# Mutating a minibinder against a Glycomyces family I36 peptidase inhibitor

The starting design was a 69-residue minibinder with two helices joined by a long loop. Its target was a peptidase inhibitor of family I36 from Glycomyces, possibly a single domain of that protein.

Target sequence: MAVLLAAGALALPSPATAGGVNYTMSCDDWWSGVSTTNGDDYGETVRWRSRFTSCGEHYAWVNVYYSNSSGSGSTGKKRSTTAATVGNQVTVRFYRNGVDKSWHSGCSSGCHTEWTYA

Starting binder: PPPLRKLSKEQVEFLREKLEELEELLASGAGAPPPPPEGVQVDDKEGPSSAALKTAADHLKEILRAQEQ

Here is the predicted structure of the unmutated complex.
Amino acid sequence: MAVLLAAGALALPSPATAGGVNYTMSCDDWWSGVSTTNGDDYGETVRWRSRFTSCGEHYAWVNVYYSNSSGSGSTGKKRSTTAATVGNQVTVRFYRNGVDKSWHSGCSSGCHTEWTYA
Amino acid sequence: PPPLRKLSKEQVEFLREKLEELEELLASGAGAPPPPPEGVQVDDKEGPSSAALKTAADHLKEILRAQEQ
């Protein structure tokens, strides 16, 4: 079962599950993204900091895509209000009825991104 | 999935401590507050949701198991 491979690797489809991903950055920080409609509807990104390295200041962000009785759309990128620092993590979560998916990164720009599906 | 690289003893211990912290938060019911109104952004002050805690804990378990090989 392929999870995440180097550039150009073949990605195998996975069964739909609770919409969560993890990504480990080259600086040993990692981040998680989730989408859920189980109880509460939201998209969320958490940047988890290692205390052994510094990747500089980074803001996590999430963009939540939704469909409900009023229509469909996205929230735009919502960014954490503080940057990740050594020893701390940051969270950004945005609630919206009818979440379909969300788009994530644990850093501000020029970064790896992932989708999660609710 | 295979780990990105072999981690130092100190890095492994840090990840074990973090995993214990995440599992304690999950066991205590962290990340299950009353739902806020639609359109509300939550950030660092609220902490990660239970879904995010579980996602991260699964990741750390995978990394740590790979280091034992």
């Amino acid at each position: 079962m392929a999870v995440l491979l180097a550039a150009g690797a073949l990605a195998l489809p996975s069964p739909a599950t609770a919409g969560g991903v993890n990504y480990t950055m080259s600086c040993d920080d990692w981040w998680s993204g989730v989408s859920t409609t189980n109880g509460d509807d939201y998209g969320e990104t958490v940047r988890w900091r290692s205390r052994f390295t510094s990747c500089g200041e980074h803001y996590a962000w999430v963009n939540v895509y939704y469909s409900n009785s009023s229509g469909s759309g996205s929230t735009g990128k919502k960014r954490s209000t503080t940057a990740a620092t050594v020893g701390n993590q940051v969270t950004v979560r945005f609630y919206r009825n009818g979440v379909d998916k969300s788009w994530h990164s644990g850093c501000s720009s020029g970064c790896h991104t992932e989708w999660t599906y609710a | 999935p295979p780990p990105l690289r072999k981690l130092s003893k100190e890095q492994v211990e840090f990840l074990r401590e973090k995993l214990e912290e995440l599992e304690e938060l999950l066991a205590s019911g962290a990340g299950a507050p009353p739902p806020p109104p639609e359109g509300v952004q939550v950030d660092d002050k609220e902490g990660p949701s239970s879904a995010a805690l579980k996602t991260a804990a699964d990741h750390l378990k995978e990394i740590l198991r790979a280091q034992e090989q």

Helix 1 lay against the target's Trp30 and its loop from Ser50 to Phe52. The binder's long loop followed the target strand carrying Thr91, Arg93 and Tyr95, pairing backbone to backbone. Helix 2 rested on strand residues including the target's Asn22, Val34 and Trp48.

All structures and outcomes here came from computer prediction, and none was measured. Each trial mutated the baseline, the best design up to that point.

## Trial 1: D44S

D44S came out ahead in the prediction and became the baseline. In the binder's loop, serine kept aspartate's hydrogen bond to target Thr82, its packing on Val90 and its backbone pairing with Thr91, while a second bond to Thr91 disappeared. Binder Gln11 gained a hydrogen bond to target Asp28. A small, neutral side chain may suit this uncharged patch better.

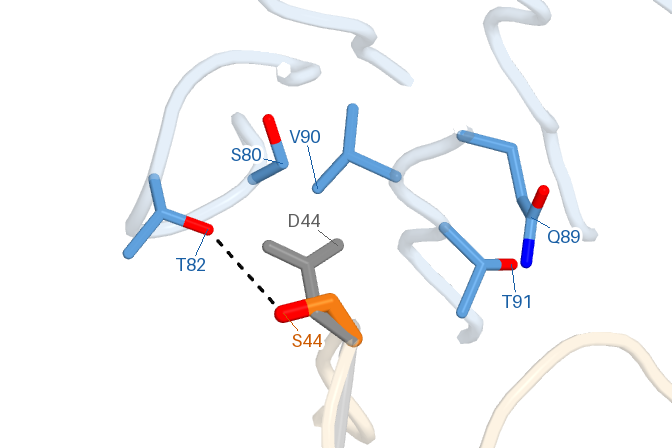
D44S beside target Thr82, Val90 and Thr91, with the old side chain gray, the new one orange and target residues blue. Each close-up shows one of several predicted models, with close polar atoms joined by dashes; the text counts only contacts that most of the models share.

## Trial 2: G39S and S49D

With G39S and S49D, computed binding fell sharply, and the model could not place the binder reliably. In the baseline loop, Gly39 had paired with the backbone of target Tyr95, and Ser49 had hydrogen-bonded to target Tyr42 and Glu44. Aspartate might be repelled by that glutamate, though this trial could not separate the mutations.

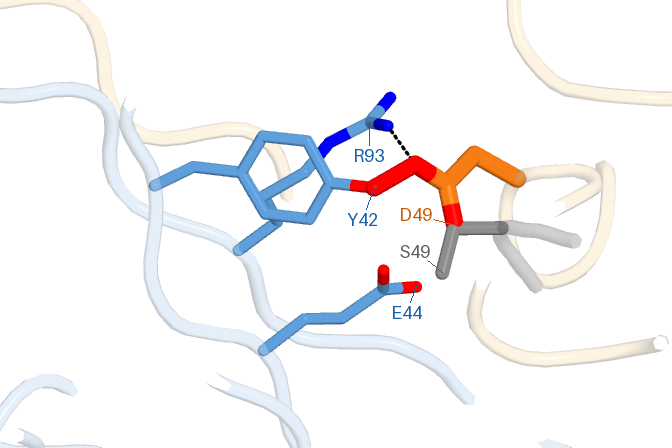
S49D with target Tyr42, Glu44 and Arg93.

## Trial 3: P48M and S49N

P48M with S49N came out far behind in the prediction, with no trustworthy pose. Binder Pro48 had packed on target Val46 and Trp48. Asparagine is neutral but larger than serine, so it may have fitted poorly beside target Tyr42 and Glu44. Methionine could also have contributed.

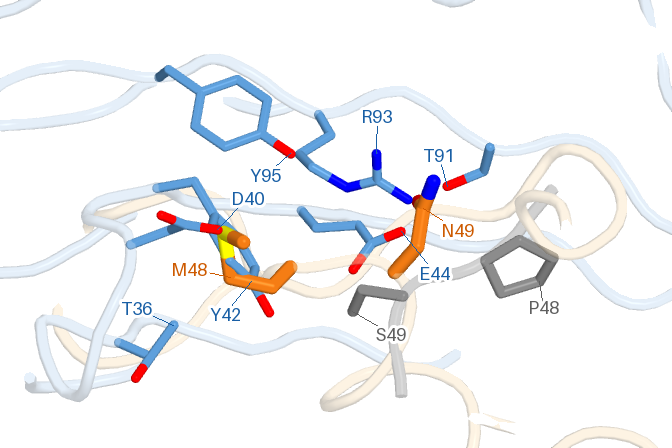
P48M and S49N, overlaid on the baseline pose, near target Tyr42, Glu44 and Arg93.

## Trial 4: E10R and A52K

Predicted affinity was much lower for E10R with A52K, and the binder's position became uncertain. Glu10 in helix 1 had packed on target Phe52, while Ala52 in helix 2 had only grazed target Val34, Glu44 and Val46. A long, charged lysine may be hard to accommodate between those valines, even with a glutamate nearby.

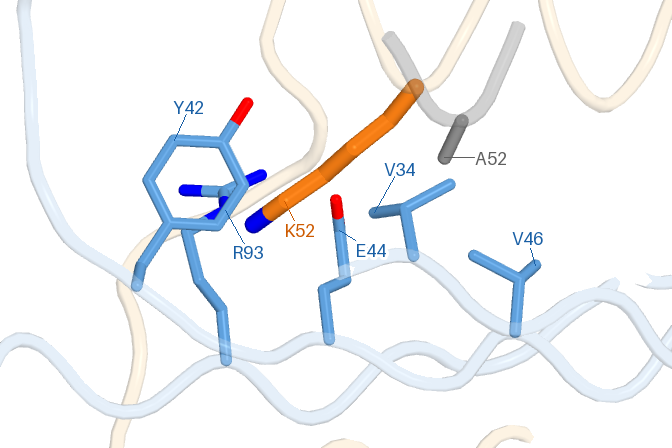
A52K, overlaid on the baseline pose, near target Val34, Glu44 and Val46.

## Trial 5: F14V and I63F

Computed binding went down with F14V and I63F. In helix 1, Phe14 had packed on target Ser50, Arg51 and Gly87, whereas valine met Arg51 and Phe52. Binder position 63, previously just brushing target Thr24, made no lasting contact as phenylalanine. Losing the broad ring at 14 was a plausible cause.

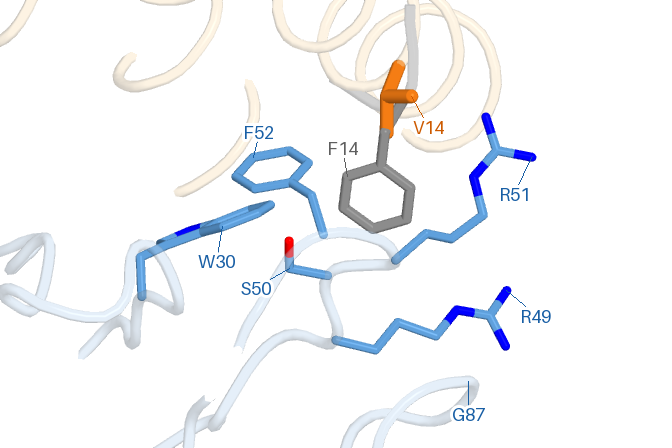
F14V with target Ser50, Arg51, Phe52 and Gly87.

## Trial 6: E38Q and P48L

E38Q and P48L left predicted affinity about level, so the baseline stayed. Binder Gln38 still packed on target Arg96 and Asn97 but lacked glutamate's salt bridge and hydrogen bonds. Binder Leu48 kept proline's contacts and also reached target Gln89 and Thr91. The added packing may have offset the polar losses.

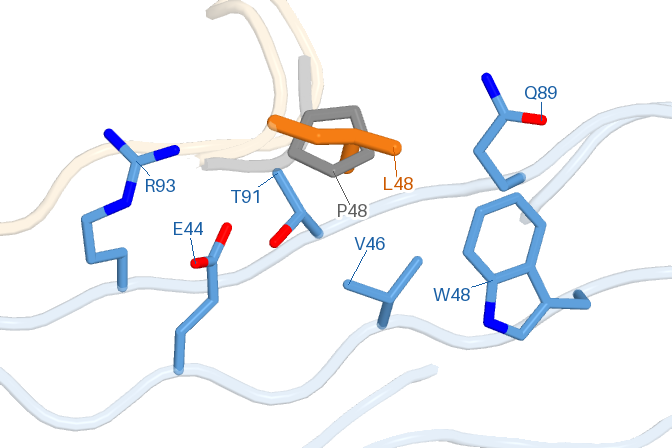
P48L with target Val46, Trp48, Gln89 and Thr91.

## Trial 7: A52N and H59Q

The pairing of A52N and H59Q finished far behind in the prediction. Binder Asn52 hydrogen-bonded to target Ser32 and Glu44 and packed on both nearby valines. Further along helix 2, Gln59 kept histidine's bond to target Thr24 but lost its packing on Trp30. Burying a polar amide can cost more than its hydrogen bonds repay, although the missing ring could equally have mattered.

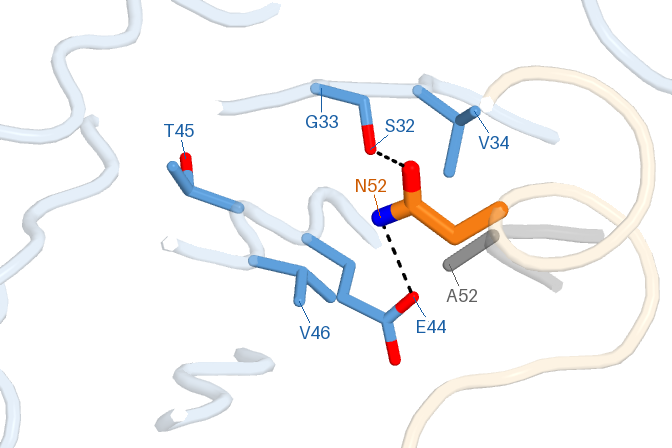
A52N with target Ser32, Val34, Glu44 and Val46.

## Trial 8: K18A and G39L

K18A with G39L lowered computed binding, and the pose shifted. Lys18 in helix 1 had packed on target Trp30 and Trp48 while hydrogen-bonding to Gln89 and the Gly87 backbone. Alanine did none of this. Binder Leu39 also lost glycine's backbone bond to target Tyr95, so two attachment points went together.

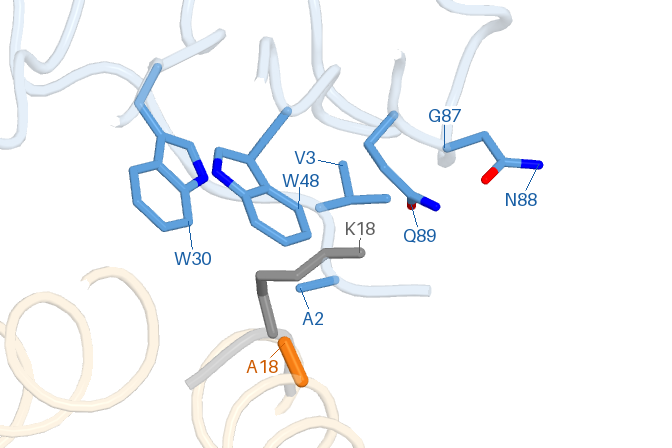
K18A with target Trp30, Trp48, Gly87 and Gln89.

## Trial 9: E38F and L60A

Predicted affinity was lower with E38F and L60A. Binder Phe38 packed on target Arg96 and Asn97 without glutamate's polar bonds, and Ala60 in helix 2 lost leucine's contact with target Trp30. Since trial 6 had tolerated similar losses at 38, the shortened leucine was a reasonable, unproven suspect.

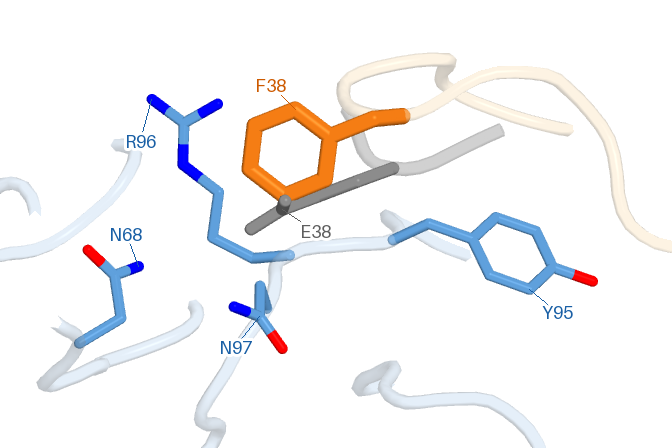
E38F with target Tyr95, Arg96 and Asn97.

## Trial 10: F14L and G39Y

F14L and G39Y came out behind in the prediction. Binder Tyr39 preserved the backbone bond to target Tyr95 and added packing on it. Leu14, however, found no stable contact, and binder Lys18 slipped off target Trp30. Leucine apparently could not replace the flat aromatic ring.

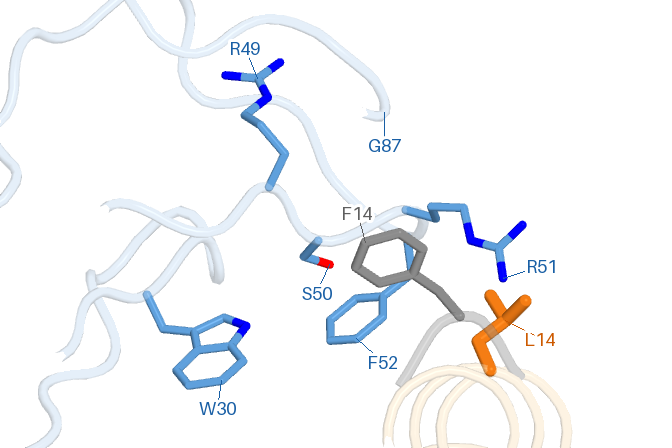
F14L with target Trp30, Ser50, Arg51 and Gly87.

## Trial 11: D43R and P48V

Computed binding dropped steeply for D43R with P48V, leaving no dependable pose. In the baseline loop, Asp43 had hydrogen-bonded to target Thr81 and Pro48 had packed on target Val46 and Trp48. Either the charge reversal or a branched residue just before helix 2 might have disturbed the loop.

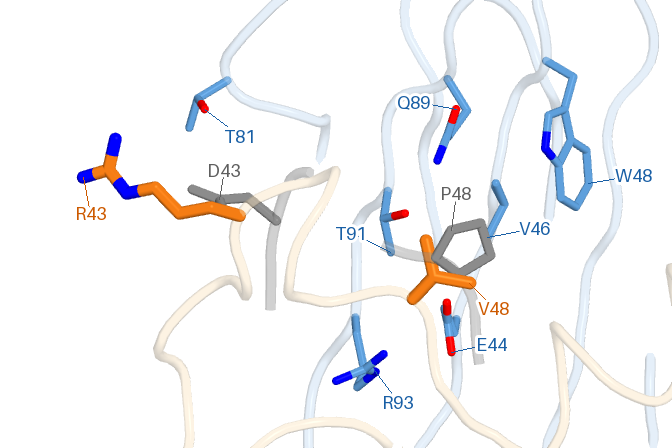
P48V and D43R with target Val46, Trp48 and Thr81.

## Trial 12: A56G

A56G made little difference to computed binding and was not kept. Alanine in helix 2 had packed on target Trp48, while glycine only skimmed it and its neighbors. That methyl group seemed to contribute little.

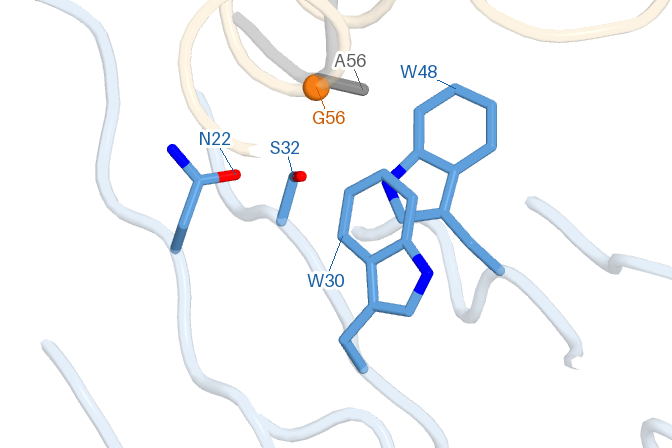
A56G with target Asn22, Trp30, Ser32 and Trp48.

## Trial 13: S49D

On its own, S49D gave much lower predicted affinity, and no reliable pose emerged. It was therefore sufficient to account for trial 2. Binder Ser49 had offered a compact hydroxyl to target Tyr42 and Glu44. Aspartate adds bulk, as asparagine did, and also brings a negative charge toward the glutamate, so both fit and charge were plausible problems.

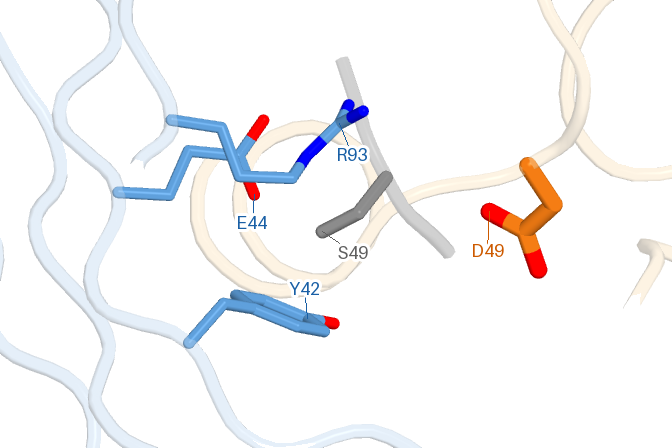
S49D, overlaid on the baseline pose, near target Tyr42, Glu44 and Arg93.

## Trial 14: A52K and T55S

A52K with T55S fell far behind in the prediction, and the model was unsure where the binder sat. Thr55 in helix 2 had packed on target Gly20 and Val34, and serine lacks its methyl group. Lysine at 52 had now accompanied two lost poses, which implicated it without isolating it.

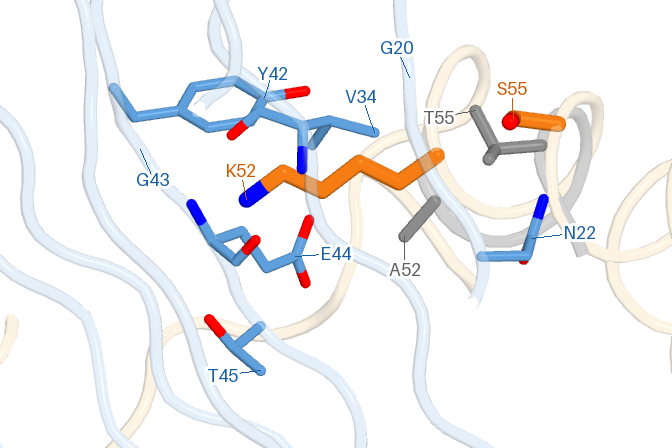
T55S and A52K, overlaid on the baseline pose, near target Gly20, Val34 and Glu44.

## Trial 15: L22W and L53W

With L22W and L53W, computed binding went down a long way. In helix 1, position 22 lost its packing on target Trp48, while position 53 in helix 2 went from slight contact to packing on it. Binder Lys18 and His59 lost contacts with target Trp30 and Thr24, respectively. The two bulky rings may have unsettled the helices.

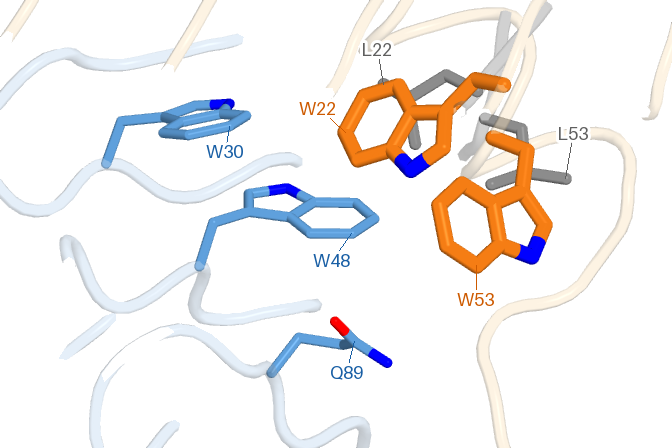
L53W and L22W with target Trp30, Trp48 and Gln89.

## Trial 16: Q41P and A52L

Predicted affinity was higher with Q41P and A52L, and both entered the baseline. Where alanine had scarcely reached, binder Leu52 packed on target Ser32, Gly33, Val34, Glu44, Val46 and Trp48. Binder Pro41 kept glutamine's packing on target Phe94 but lost its Arg79 and Val92 contacts. Filling the space at 52 with a nonpolar side chain was the likelier benefit, though proline may have stiffened the loop.

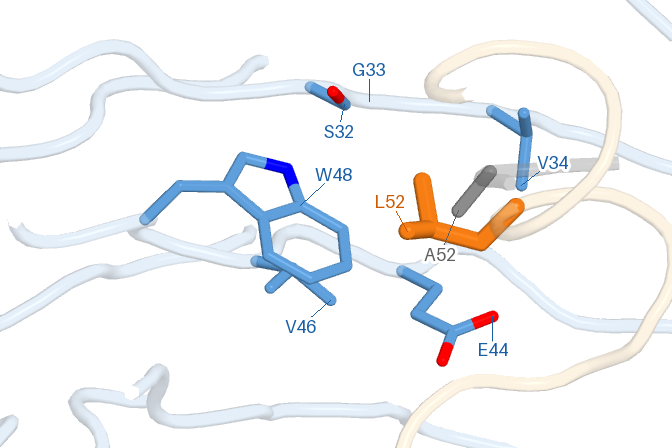
A52L with target Ser32, Val34, Glu44, Val46 and Trp48.

## Trial 17: F14I

F14I alone sent computed binding sharply down. Binder Phe14 had covered target Trp30, Ser50, Arg51 and Gly87, but isoleucine packed only on Phe52. Binder Leu15 and Lys18 also lost contact with target Trp30. Together with the valine and leucine variants, this suggested that the ring helped seat helix 1.

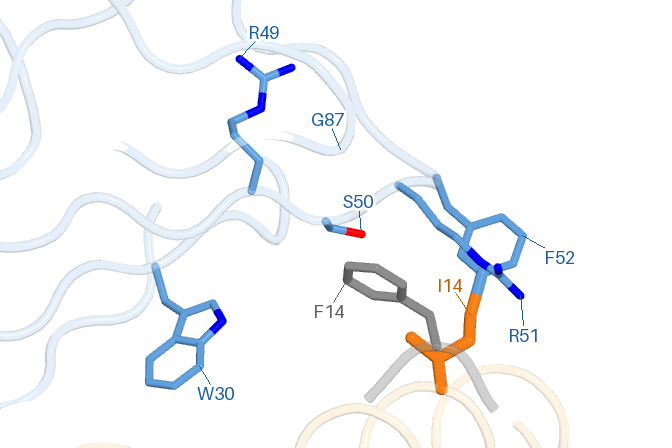
F14I with target Trp30, Ser50, Arg51, Phe52 and Gly87.

## Trial 18: G47D and T55V

G47D and T55V came out ahead in the prediction and were both kept. Binder Asp47 retained the backbone bond to target Arg93, and Val55 retained threonine's contacts with target Gly20, Asn22 and Val34. Binder Glu46 exchanged its salt bridge with target Arg93 for a backbone bond to Thr91. Valine may suit its nonpolar neighbor better, but the contacts did not clearly explain the gain.

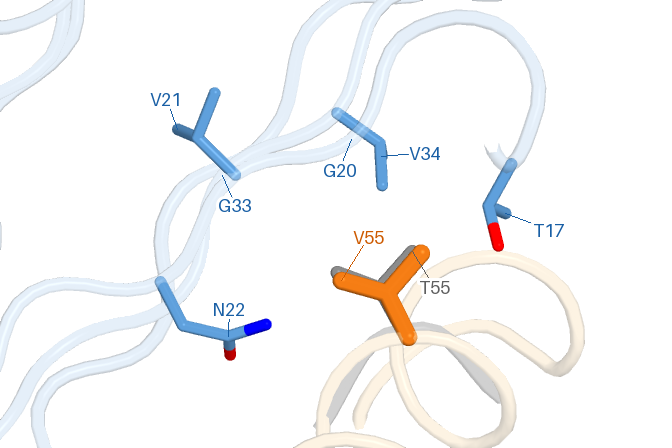
T55V with target Gly20, Asn22 and Val34.

## The resulting design

The best design carried Q41P, D44S, G47D, A52L and T55V. It came out far ahead of the start in the prediction, with a confidently modelled interface.

Final binder: PPPLRKLSKEQVEFLREKLEELEELLASGAGAPPPPPEGVPVDSKEDPSSALLKVAADHLKEILRAQEQ

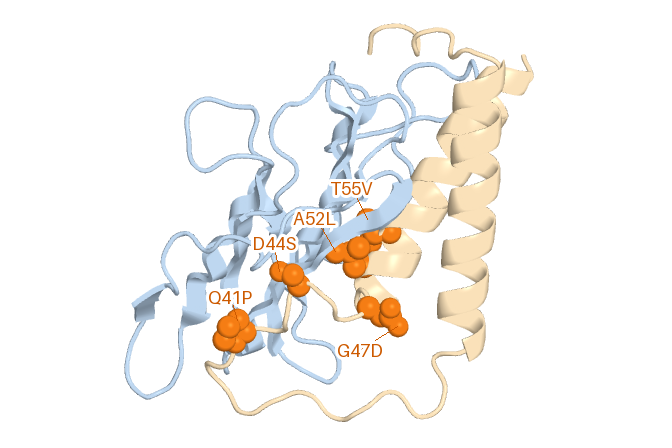
The final complex, with the target pale blue, the binder pale orange and mutated side chains as orange spheres.

## What the predictions favor

The clearest preferences came from single mutations. The predictions favored phenylalanine at binder position 14, against target Trp30 and the Arg51 loop. They also favored serine over aspartate at 49, beside target Tyr42 and Glu44, and at 44, beside target Thr82.

Paired mutations gave more tentative support to nonpolar Leu52 and Val55 around target Val34, and to keeping binder Lys18, Leu22, His59 and Leu60 against the target's Trp30 and Trp48. The loop's backbone pairing with target Thr91, Arg93 and Tyr95 persisted in the best design, while binder positions 38 and 56 appeared more forgiving.

The predictions argued against aliphatic replacements at binder position 14 and aspartate at 49. Less certainly, they disfavored asparagine at 49, lysine or asparagine at 52, and tryptophans at 22 and 53 together.